# Fitting a nanobody to a helix on RimI

An alanine-rich helix gives a binder little to grip. Its side chains are short, and the charged and polar groups around it already have good partners in water. That is the problem posed by this site on RimI, the ribosomal protein S18 acetylase from Desulfoluna.

The target sequence: MTTHRPIAETDWPRILDIQRECYAQHFRESLEALKSRWAFSPDTCLVAEGPSGIIGYALSHPWRQGHAPALGIPLDEGISPDLLYIHDVAVSKGARGSGAASLLVRALTACAVANGLNRMALTSVQKSAPFWTRHGFTPAAVDDALESYGDDAVYMVSPLPV

The starting nanobody (VHH): QVQLVESGGGLVQPGGSLRLSCAASGFTSDVYYAGWYRQAPGKQRELVARFSRYGFTRYADSVKGRFTISGDNAKNTVYLQMNSLKPEDTAVYYCNAIELPEGDPLTVYQYWGQGTQVTVSS

The two are predicted to dock like this:
Amino acid sequence: MTTHRPIAETDWPRILDIQRECYAQHFRESLEALKSRWAFSPDTCLVAEGPSGIIGYALSHPWRQGHAPALGIPLDEGISPDLLYIHDVAVSKGARGSGAASLLVRALTACAVANGLNRMALTSVQKSAPFWTRHGFTPAAVDDALESYGDDAVYMVSPLPV
Amino acid sequence: QVQLVESGGGLVQPGGSLRLSCAASGFTSDVYYAGWYRQAPGKQRELVARFSRYGFTRYADSVKGRFTISGDNAKNTVYLQMNSLKPEDTAVYYCNAIELPEGDPLTVYQYWGQGTQVTVSS
Repeated sequence: MTTHRPIAETDWPRILDIQRECYAQHFRESLEALKSRWAFSPDTCLVAEGPSGIIGYALSHPWRQGHAPALGIPLDEGISPDLLYIHDVAVSKGARGSGAASLLVRALTACAVANGLNRMALTSVQKSAPFWTRHGFTPAAVDDALESYGDDAVYMVSPLPV
Repeated sequence: QVQLVESGGGLVQPGGSLRLSCAASGFTSDVYYAGWYRQAPGKQRELVARFSRYGFTRYADSVKGRFTISGDNAKNTVYLQMNSLKPEDTAVYYCNAIELPEGDPLTVYQYWGQGTQVTVSS
């Protein structure tokens, strides 16, 4: 049975292992950069747990529409948020097909609603856009340059049910 | 049909205490978040306290150390114990619940009670 909970400090070694499994080298971020998302918004950063331990994680934070934070750079405060920005959803290769990614996205949807946000946004990479389309995301305009995300990056937005 | 019914509001002097209750019924799946929000005249609704089905809690900074959220799963009831009340706590307090129905990856239901008035005044 797969469940989820907020990230705890002791989870980070396993989270880094999962990042390594899921992302090509140039998308991998330092522990410091990833933890800055968690420190910024701890109640919107989650792990998925299976019978053998942590099998996935999600990092997200409040942000504003049309802006994608640069990869690898710690977050800065001062944003007046109107959406939940999903920085990362990753599931260990051994747990693919378990439903853990969808569970995490559903949990982030609940977090966004609970925080009074009416949209979610992300930047899809590594040809992940079809997965996000199945979860209600569609391409949208972005003000920031996406060069840190690579050539096939797509900024995507999903409205939340009211 | 889902219902959230608040009780326990009233008039209290500064430094006093109140305990709010929210009786919940009609959910068909597990409630993911339950909590309390408040709205003072001319202000936006703000979170007061919230807990998840996994027992993780969040409090507004302005109420930490003074308010305690708790729940009784057997009675489907959420409580807010409010101690050391201040005039700035004067607001309508709303019970809130978020339900994640099984089998639907995009659906989140949010429910609100009708609210209960808390007035802190000399």

All the structures and binding outcomes here come from computer prediction, with nothing measured at the bench. Residues are numbered sequentially along each chain, without an antibody numbering scheme.

The target's helix runs through R106, A110, V113, A114 and N115, with a strand carrying H4, R5 and P6 and a loop carrying D43 nearby. The nanobody starts with Y32 and Y33 of CDR1 and I98 of CDR3 against the helix, while CDR2 reaches the strand and loop. Each mutant is compared with the parent sequence, meaning the best design so far.

## I98R

Does I98R leave binding unchanged? No, predicted binding goes down. In the parent, I98 of CDR3 rests against the target's A110, V113 and A114, whereas the mutant has no reliable docking position. Those nonpolar side chains cannot compensate a buried charge, which probably makes arginine a poor fit.

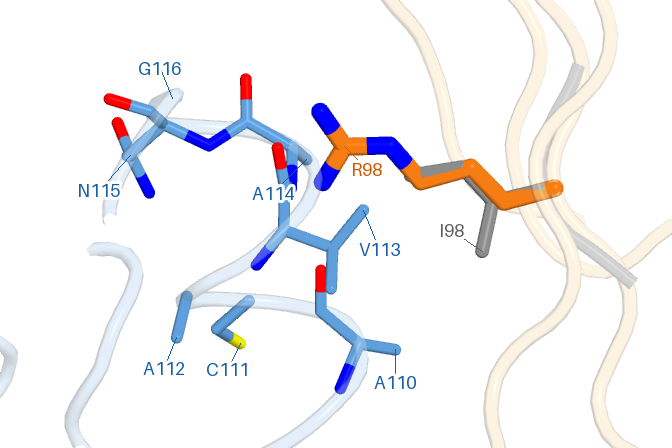
I98R laid onto the parent's pose near A110, V113 and A114, with the old side chain gray, the new one orange and target residues blue. The close-ups each come from a single predicted structure, whose polar contacts are dashed; the text counts only contacts that most of the models share.

## L100W

Does L100W raise binding? It doesn't; it is predicted to lower it. The binder's L100, also in CDR3, lies against the target's R106. Tryptophan can stack with arginine, but here the complex becomes uncertain, perhaps because the large, rigid ring cannot fit where leucine does.

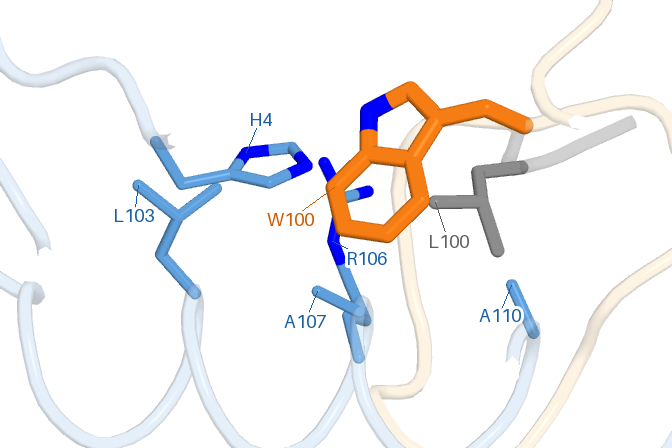
L100W with the target's R106, A107 and A110.

## Y54M

Is the Y54M mutant a better binder than the parent? No, it is predicted to bind worse. Y54 in CDR2 leans on the target's H4. Methionine swaps that flat ring for a flexible chain, and no convincing arrangement emerges, so we cannot say which contacts would survive.

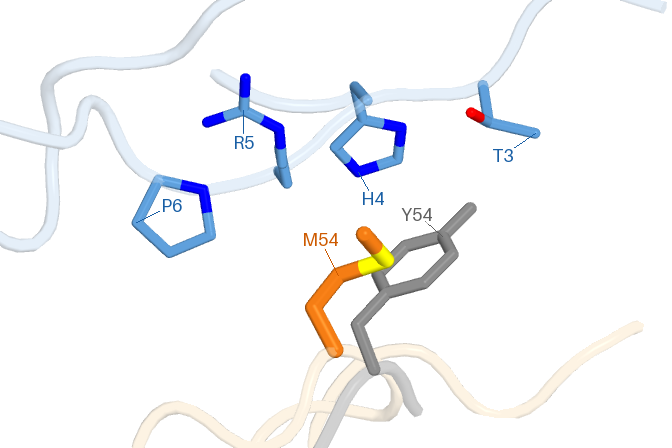
Y54M beside the target's H4, R5 and P6.

## E102P

Keep or toss E102P? Either would do, as predicted binding is unaffected. Glutamate and proline at this CDR3 position both only graze the target's R106, so the charge seems to contribute little. The binder's L106 picks up a contact with the target's T109, to no evident benefit. The parent stays.

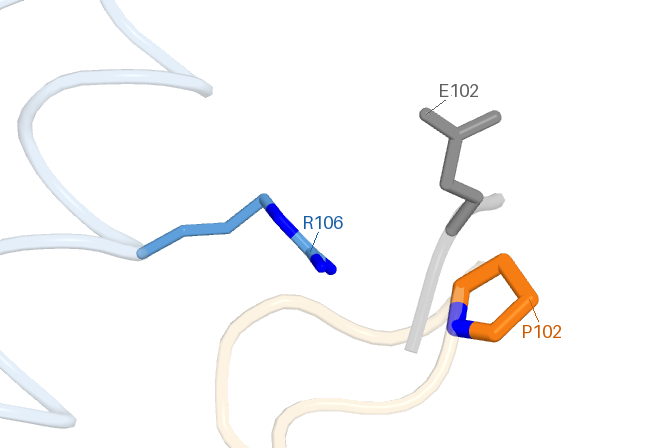
E102P near the target's R106.

## Y54S

Can Y54S be regarded as beneficial? No, it is computed to be inconsequential, and the parent stays. Serine gives up tyrosine's contact with the target's H4 and only brushes P6, while the binder's L106 gains a contact with the target's G136. The ring therefore looks dispensable in this parent, and its loss alone cannot explain the methionine result.

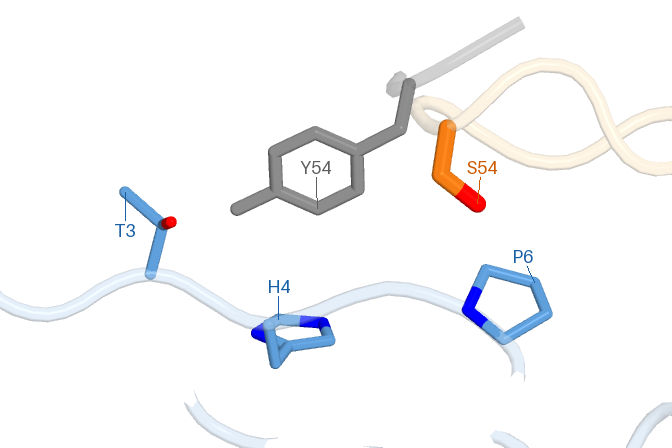
Y54S with the target's T3, H4 and P6.

## R58G

Would you expect R58G to improve, impair or maintain binding? It likely impairs it. R58 in CDR2 forms a salt bridge with the target's D43 and a hydrogen bond to N115, tying the loop to the end of the helix. Glycine can do neither and loosens the backbone, which may be why the mutant finds no clear placement.

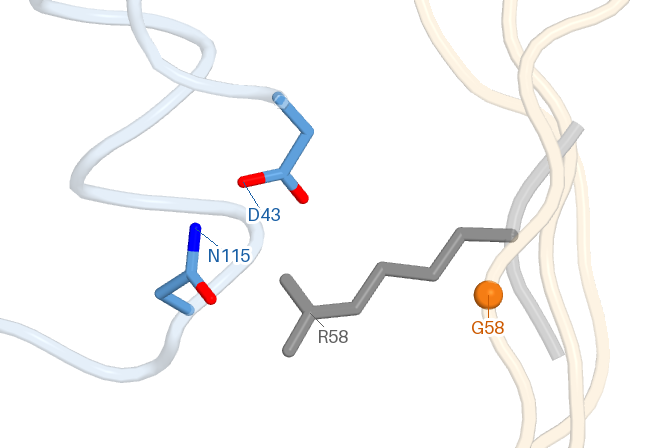
R58G with the target's D43 and N115.

## L106F

Is binding unchanged by L106F? No, the prediction has it falling. The binder's L106 sits in CDR3 and touches the target's H135, off to the side of the main helix. With phenylalanine the docking is no longer trustworthy. The extra bulk may crowd this edge or disturb the loop.

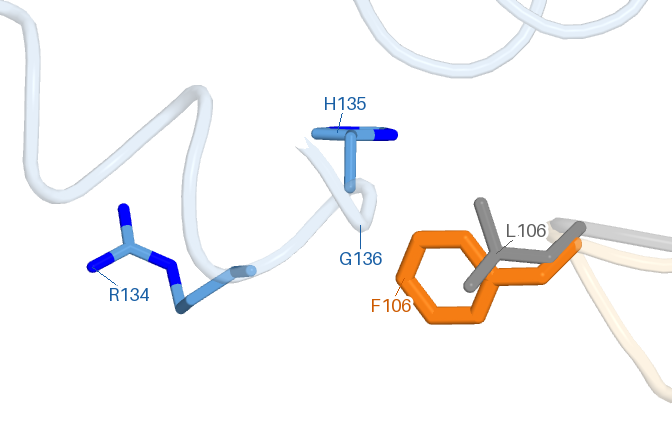
L106F near the target's R134, H135 and G136.

## I98T

Will I98T raise binding? It won't; modelled binding drops. Threonine keeps isoleucine's branching but is shorter and carries a hydroxyl, and the complex is left unresolved. It presumably covers the target's A110, V113 and A114 less well, so even an uncharged polar group seems unwelcome here.

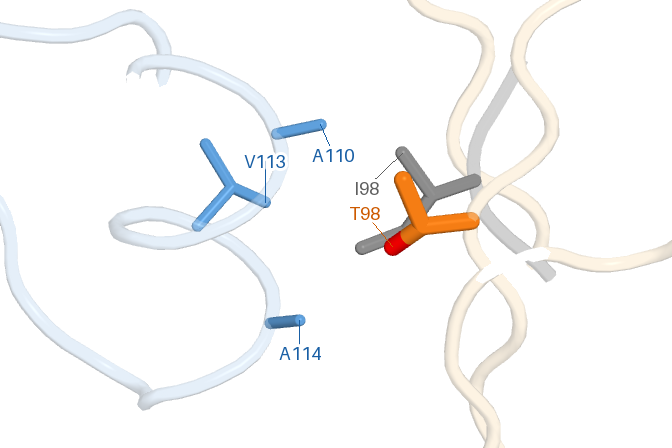
I98T facing the target's A110, V113 and A114.

## P105H

Suppose someone claims P105H beats the parent: agree or disagree? Disagree; the two are predicted to be about equal. P105 in CDR3 lies against the target's R106, while histidine makes no lasting contact. The binder's neighboring L106 gains contacts with the target's T109 and F137, possibly offsetting the loss. The change is not carried forward.

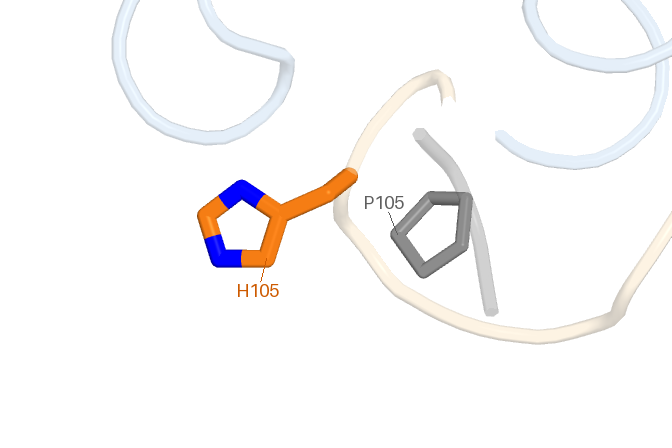
P105H with the old binder laid onto the new pose, and no target residue close enough to draw.

## Y33R

Is Y33R one to keep or toss? Toss, since predicted binding worsens. Y33 in CDR1 spreads its ring over the target's A110, C111 and A114. Arginine might in principle reach D43, but no dependable complex forms. A charged, flexible chain is probably a poor cover for this nonpolar patch.

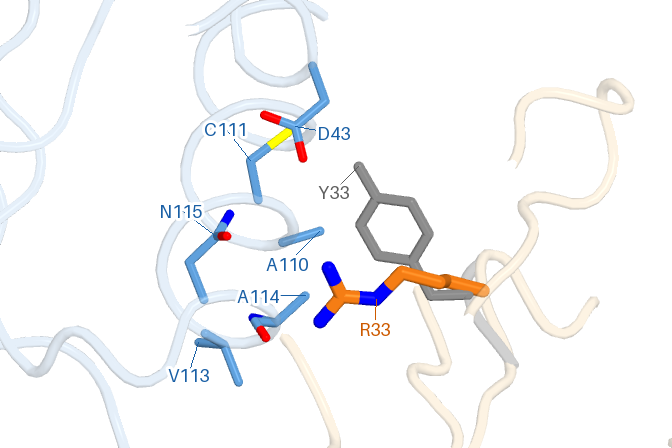
Y33R laid onto the parent's pose near the target's D43, A110, C111 and A114.

## Y33L

Does Y33L help the nanobody engage RimI? No, it is predicted to be detrimental. Leucine stays nonpolar opposite the target's A110, C111 and A114, yet the docking is again uncertain. Together with the arginine result, this suggests that the position needs something particular to tyrosine: its flat ring, its hydroxyl or both.

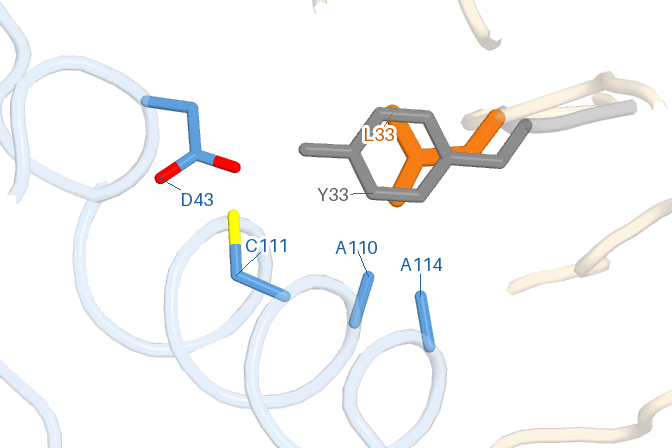
Y33L with the target's D43, A110, C111 and A114.

## R50L

What is your estimate for R50L: better, worse or the same? Likely better, and by a large margin. R50 in CDR2 makes a salt bridge with the target's D43 and a hydrogen bond to the A114 backbone. Leucine gives up both and nestles against A114 and N115.

The surroundings shift as well. The binder's Y33 now hydrogen-bonds to D43, and in the framework Y37 bonds to the target's G116 backbone and L47 meets N115. Some packing is lost, between Y54 and H4, R58 and D43, and P105 and R106, though R58 keeps its salt bridge. A plausible reading is that leucine seats the helix end more snugly and leaves room for Y33 to reach D43. R50L becomes the parent sequence.

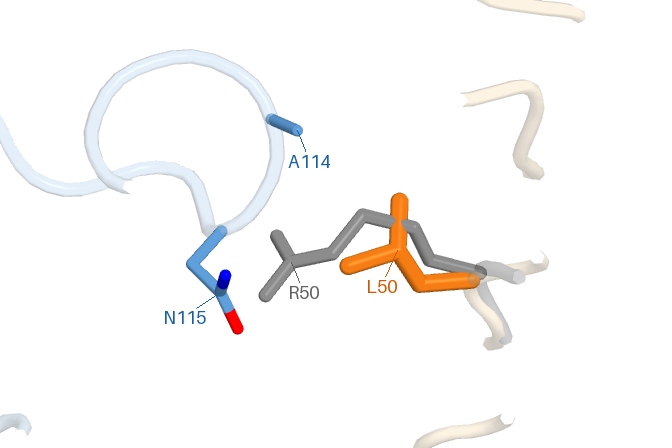
R50L by the target's A114 and N115, with the old binder laid onto the new pose.

## R58K

Does R58K leave binding where it is? No, predicted binding falls sharply. In the new parent, R58 hydrogen-bonds to the target's S41 and N115 while pairing with D43. Lysine preserves the charge, but the mutant has no settled position. Its single amine probably cannot span these partners as arginine's broad guanidinium group does.

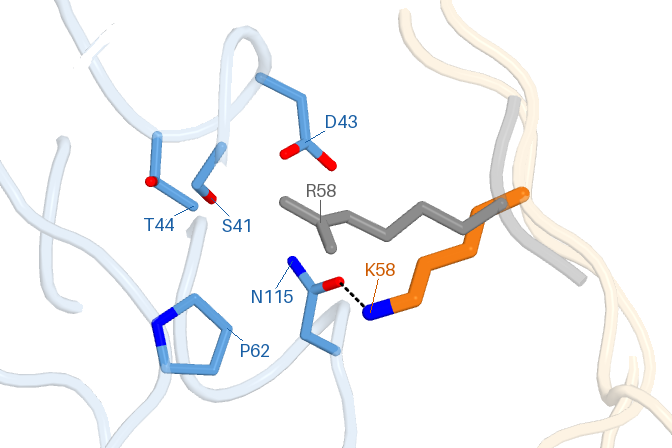
R58K among the target's S41, D43 and N115.

## G103S

Does G103S strengthen binding? It does, according to the prediction. Neither glycine nor serine at this CDR3 position keeps steady contact with the target, so the effect appears indirect. The binder's T107 backbone gains a hydrogen bond to the target's R106, V108 moves against that arginine, and Y37 bonds to the target's V113 backbone. Serine may restrict the loop to a helpful shape. The parent now carries R50L/G103S.

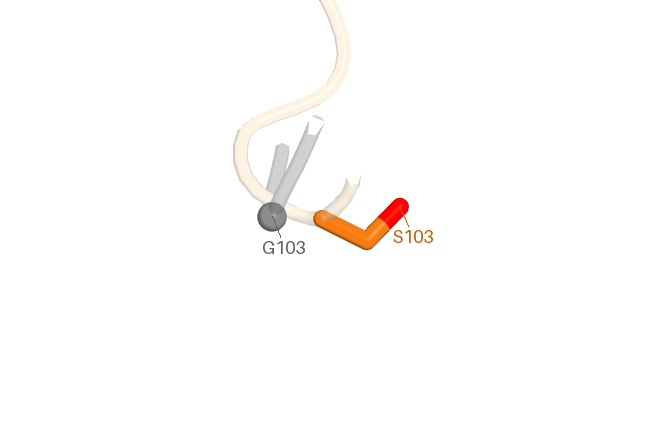
G103S, with no target residue close enough to draw.

## I98D

Would you agree that I98D binds better than the parent? You shouldn't; it is predicted to bind far worse. Aspartate puts a short, negative side chain where isoleucine covers the target's A110, V113 and A114, and no credible complex results. As with arginine and threonine, the likely cost is burying a polar group against hydrocarbon.

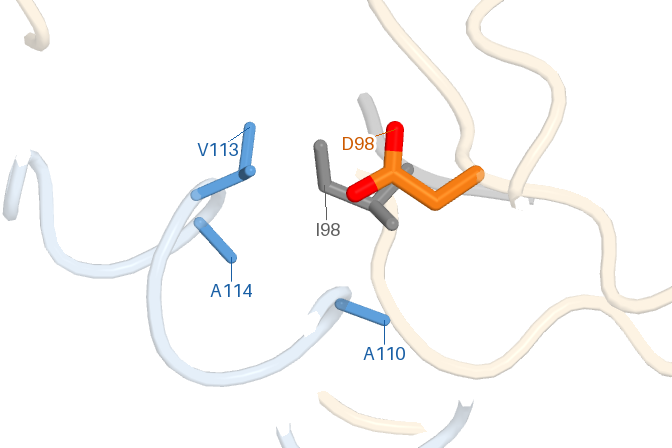
I98D opposite the target's A110, V113 and A114.

## L106V

Should we keep or toss L106V? Keep, because predicted binding improves. In this parent the binder's L106 only skims the target's S102 and R106, and valine just skims R106. These contacts don't explain the gain, although the phenylalanine result also fits a preference for less bulk. The parent becomes R50L/G103S/L106V.

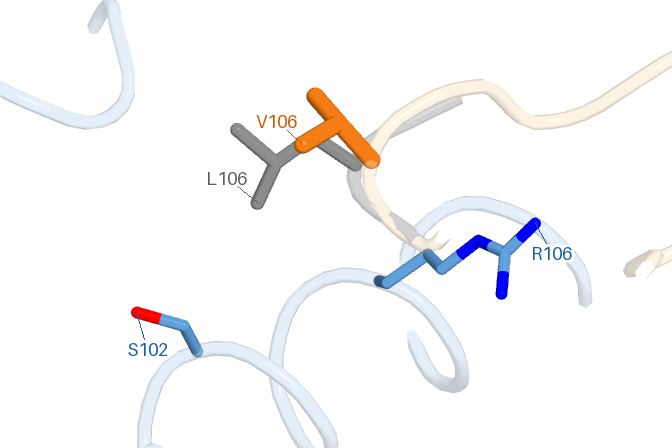
L106V near the target's S102 and R106.

## Y54Q

Can Y54Q be counted as beneficial? No, the prediction makes it strongly detrimental. By now Y54 hydrogen-bonds to the target's H4 backbone and lies along R5 and P6, while the glutamine mutant cannot be placed with confidence. Glutamine and methionine are both long and flexible, and may fit this strand awkwardly in a way that little serine avoids. Serine was tried only in the starting design, however, so the ring may also matter more now.

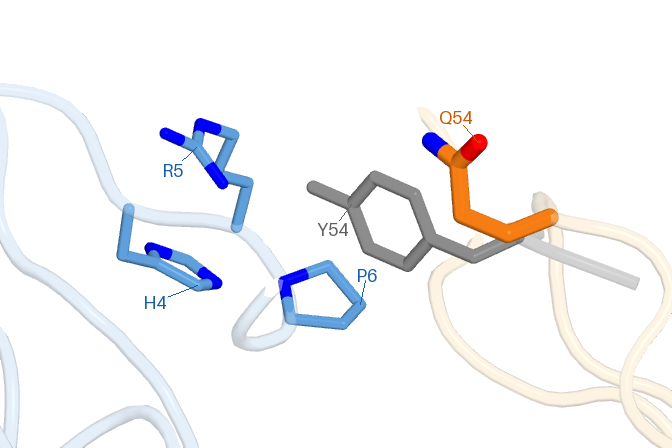
Y54Q laid onto the parent's pose beside the target's H4, R5 and P6.

## L50R

Is L50R likely to improve, impair or maintain binding? It likely impairs it, and severely. In place of leucine's packing against the target's A114 and N115, arginine restores the salt bridge to D43, touches A114 and hydrogen-bonds to N115. But the binder's Y33 loses its hydrogen bonds to D43, and I98 loses contact with the target's A110. This supports the idea that arginine here displaces better interactions than it supplies, so leucine stays.

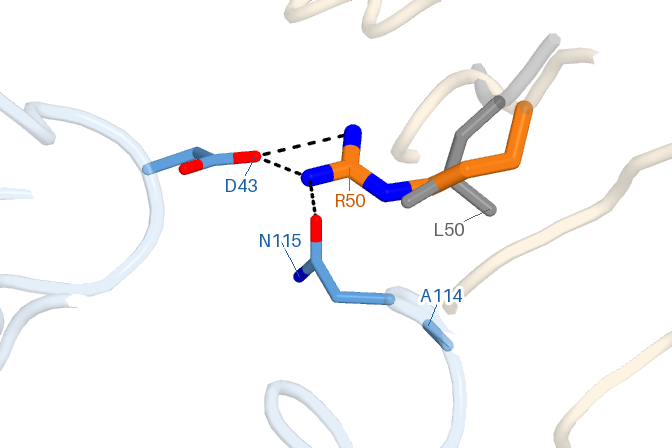
L50R with the target's D43, A114 and N115.

## What this target wants from a binder

The best design is R50L/G103S/L106V. It is predicted to bind far better than the starting nanobody, with a confidently modelled interface.

Its sequence: QVQLVESGGGLVQPGGSLRLSCAASGFTSDVYYAGWYRQAPGKQRELVALFSRYGFTRYADSVKGRFTISGDNAKNTVYLQMNSLKPEDTAVYYCNAIELPESDPVTVYQYWGQGTQVTVSS

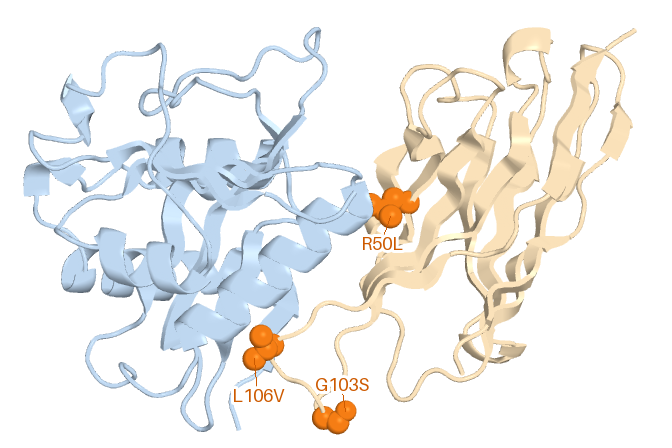
The final complex, with the target pale blue, the binder pale orange and side chains that differ from the start as orange spheres.

The predictions favor close-fitting, nonpolar cover for the helix. The binder's I98 lies over the target's A110, V113 and A114, and L50 meets A114 and N115. Position 33 favors tyrosine, which covers C111 and A114 while hydrogen-bonding to D43. Charge is disfavored at all these positions, even when it brings a salt bridge.

Around that core, the predictions favor precisely placed polar groups. Binder position 58 wants arginine to join the target's S41, D43 and N115, and lysine is no substitute. Tyrosine remains the choice at 54 along the H4–P6 strand, where long, flexible replacements fare badly. Y32 bonding to H4 and Y37 bonding to the backbone at the helix end also feature, though neither was varied.

CDR3 holds the target's R106 through backbone hydrogen bonds, with L100 alongside. Here the predictions favor serine over glycine at 103 and compact valine at 106, and the starting design tolerates changes at 102 and 105. They disfavor bulky aromatic replacements at 100 and 106.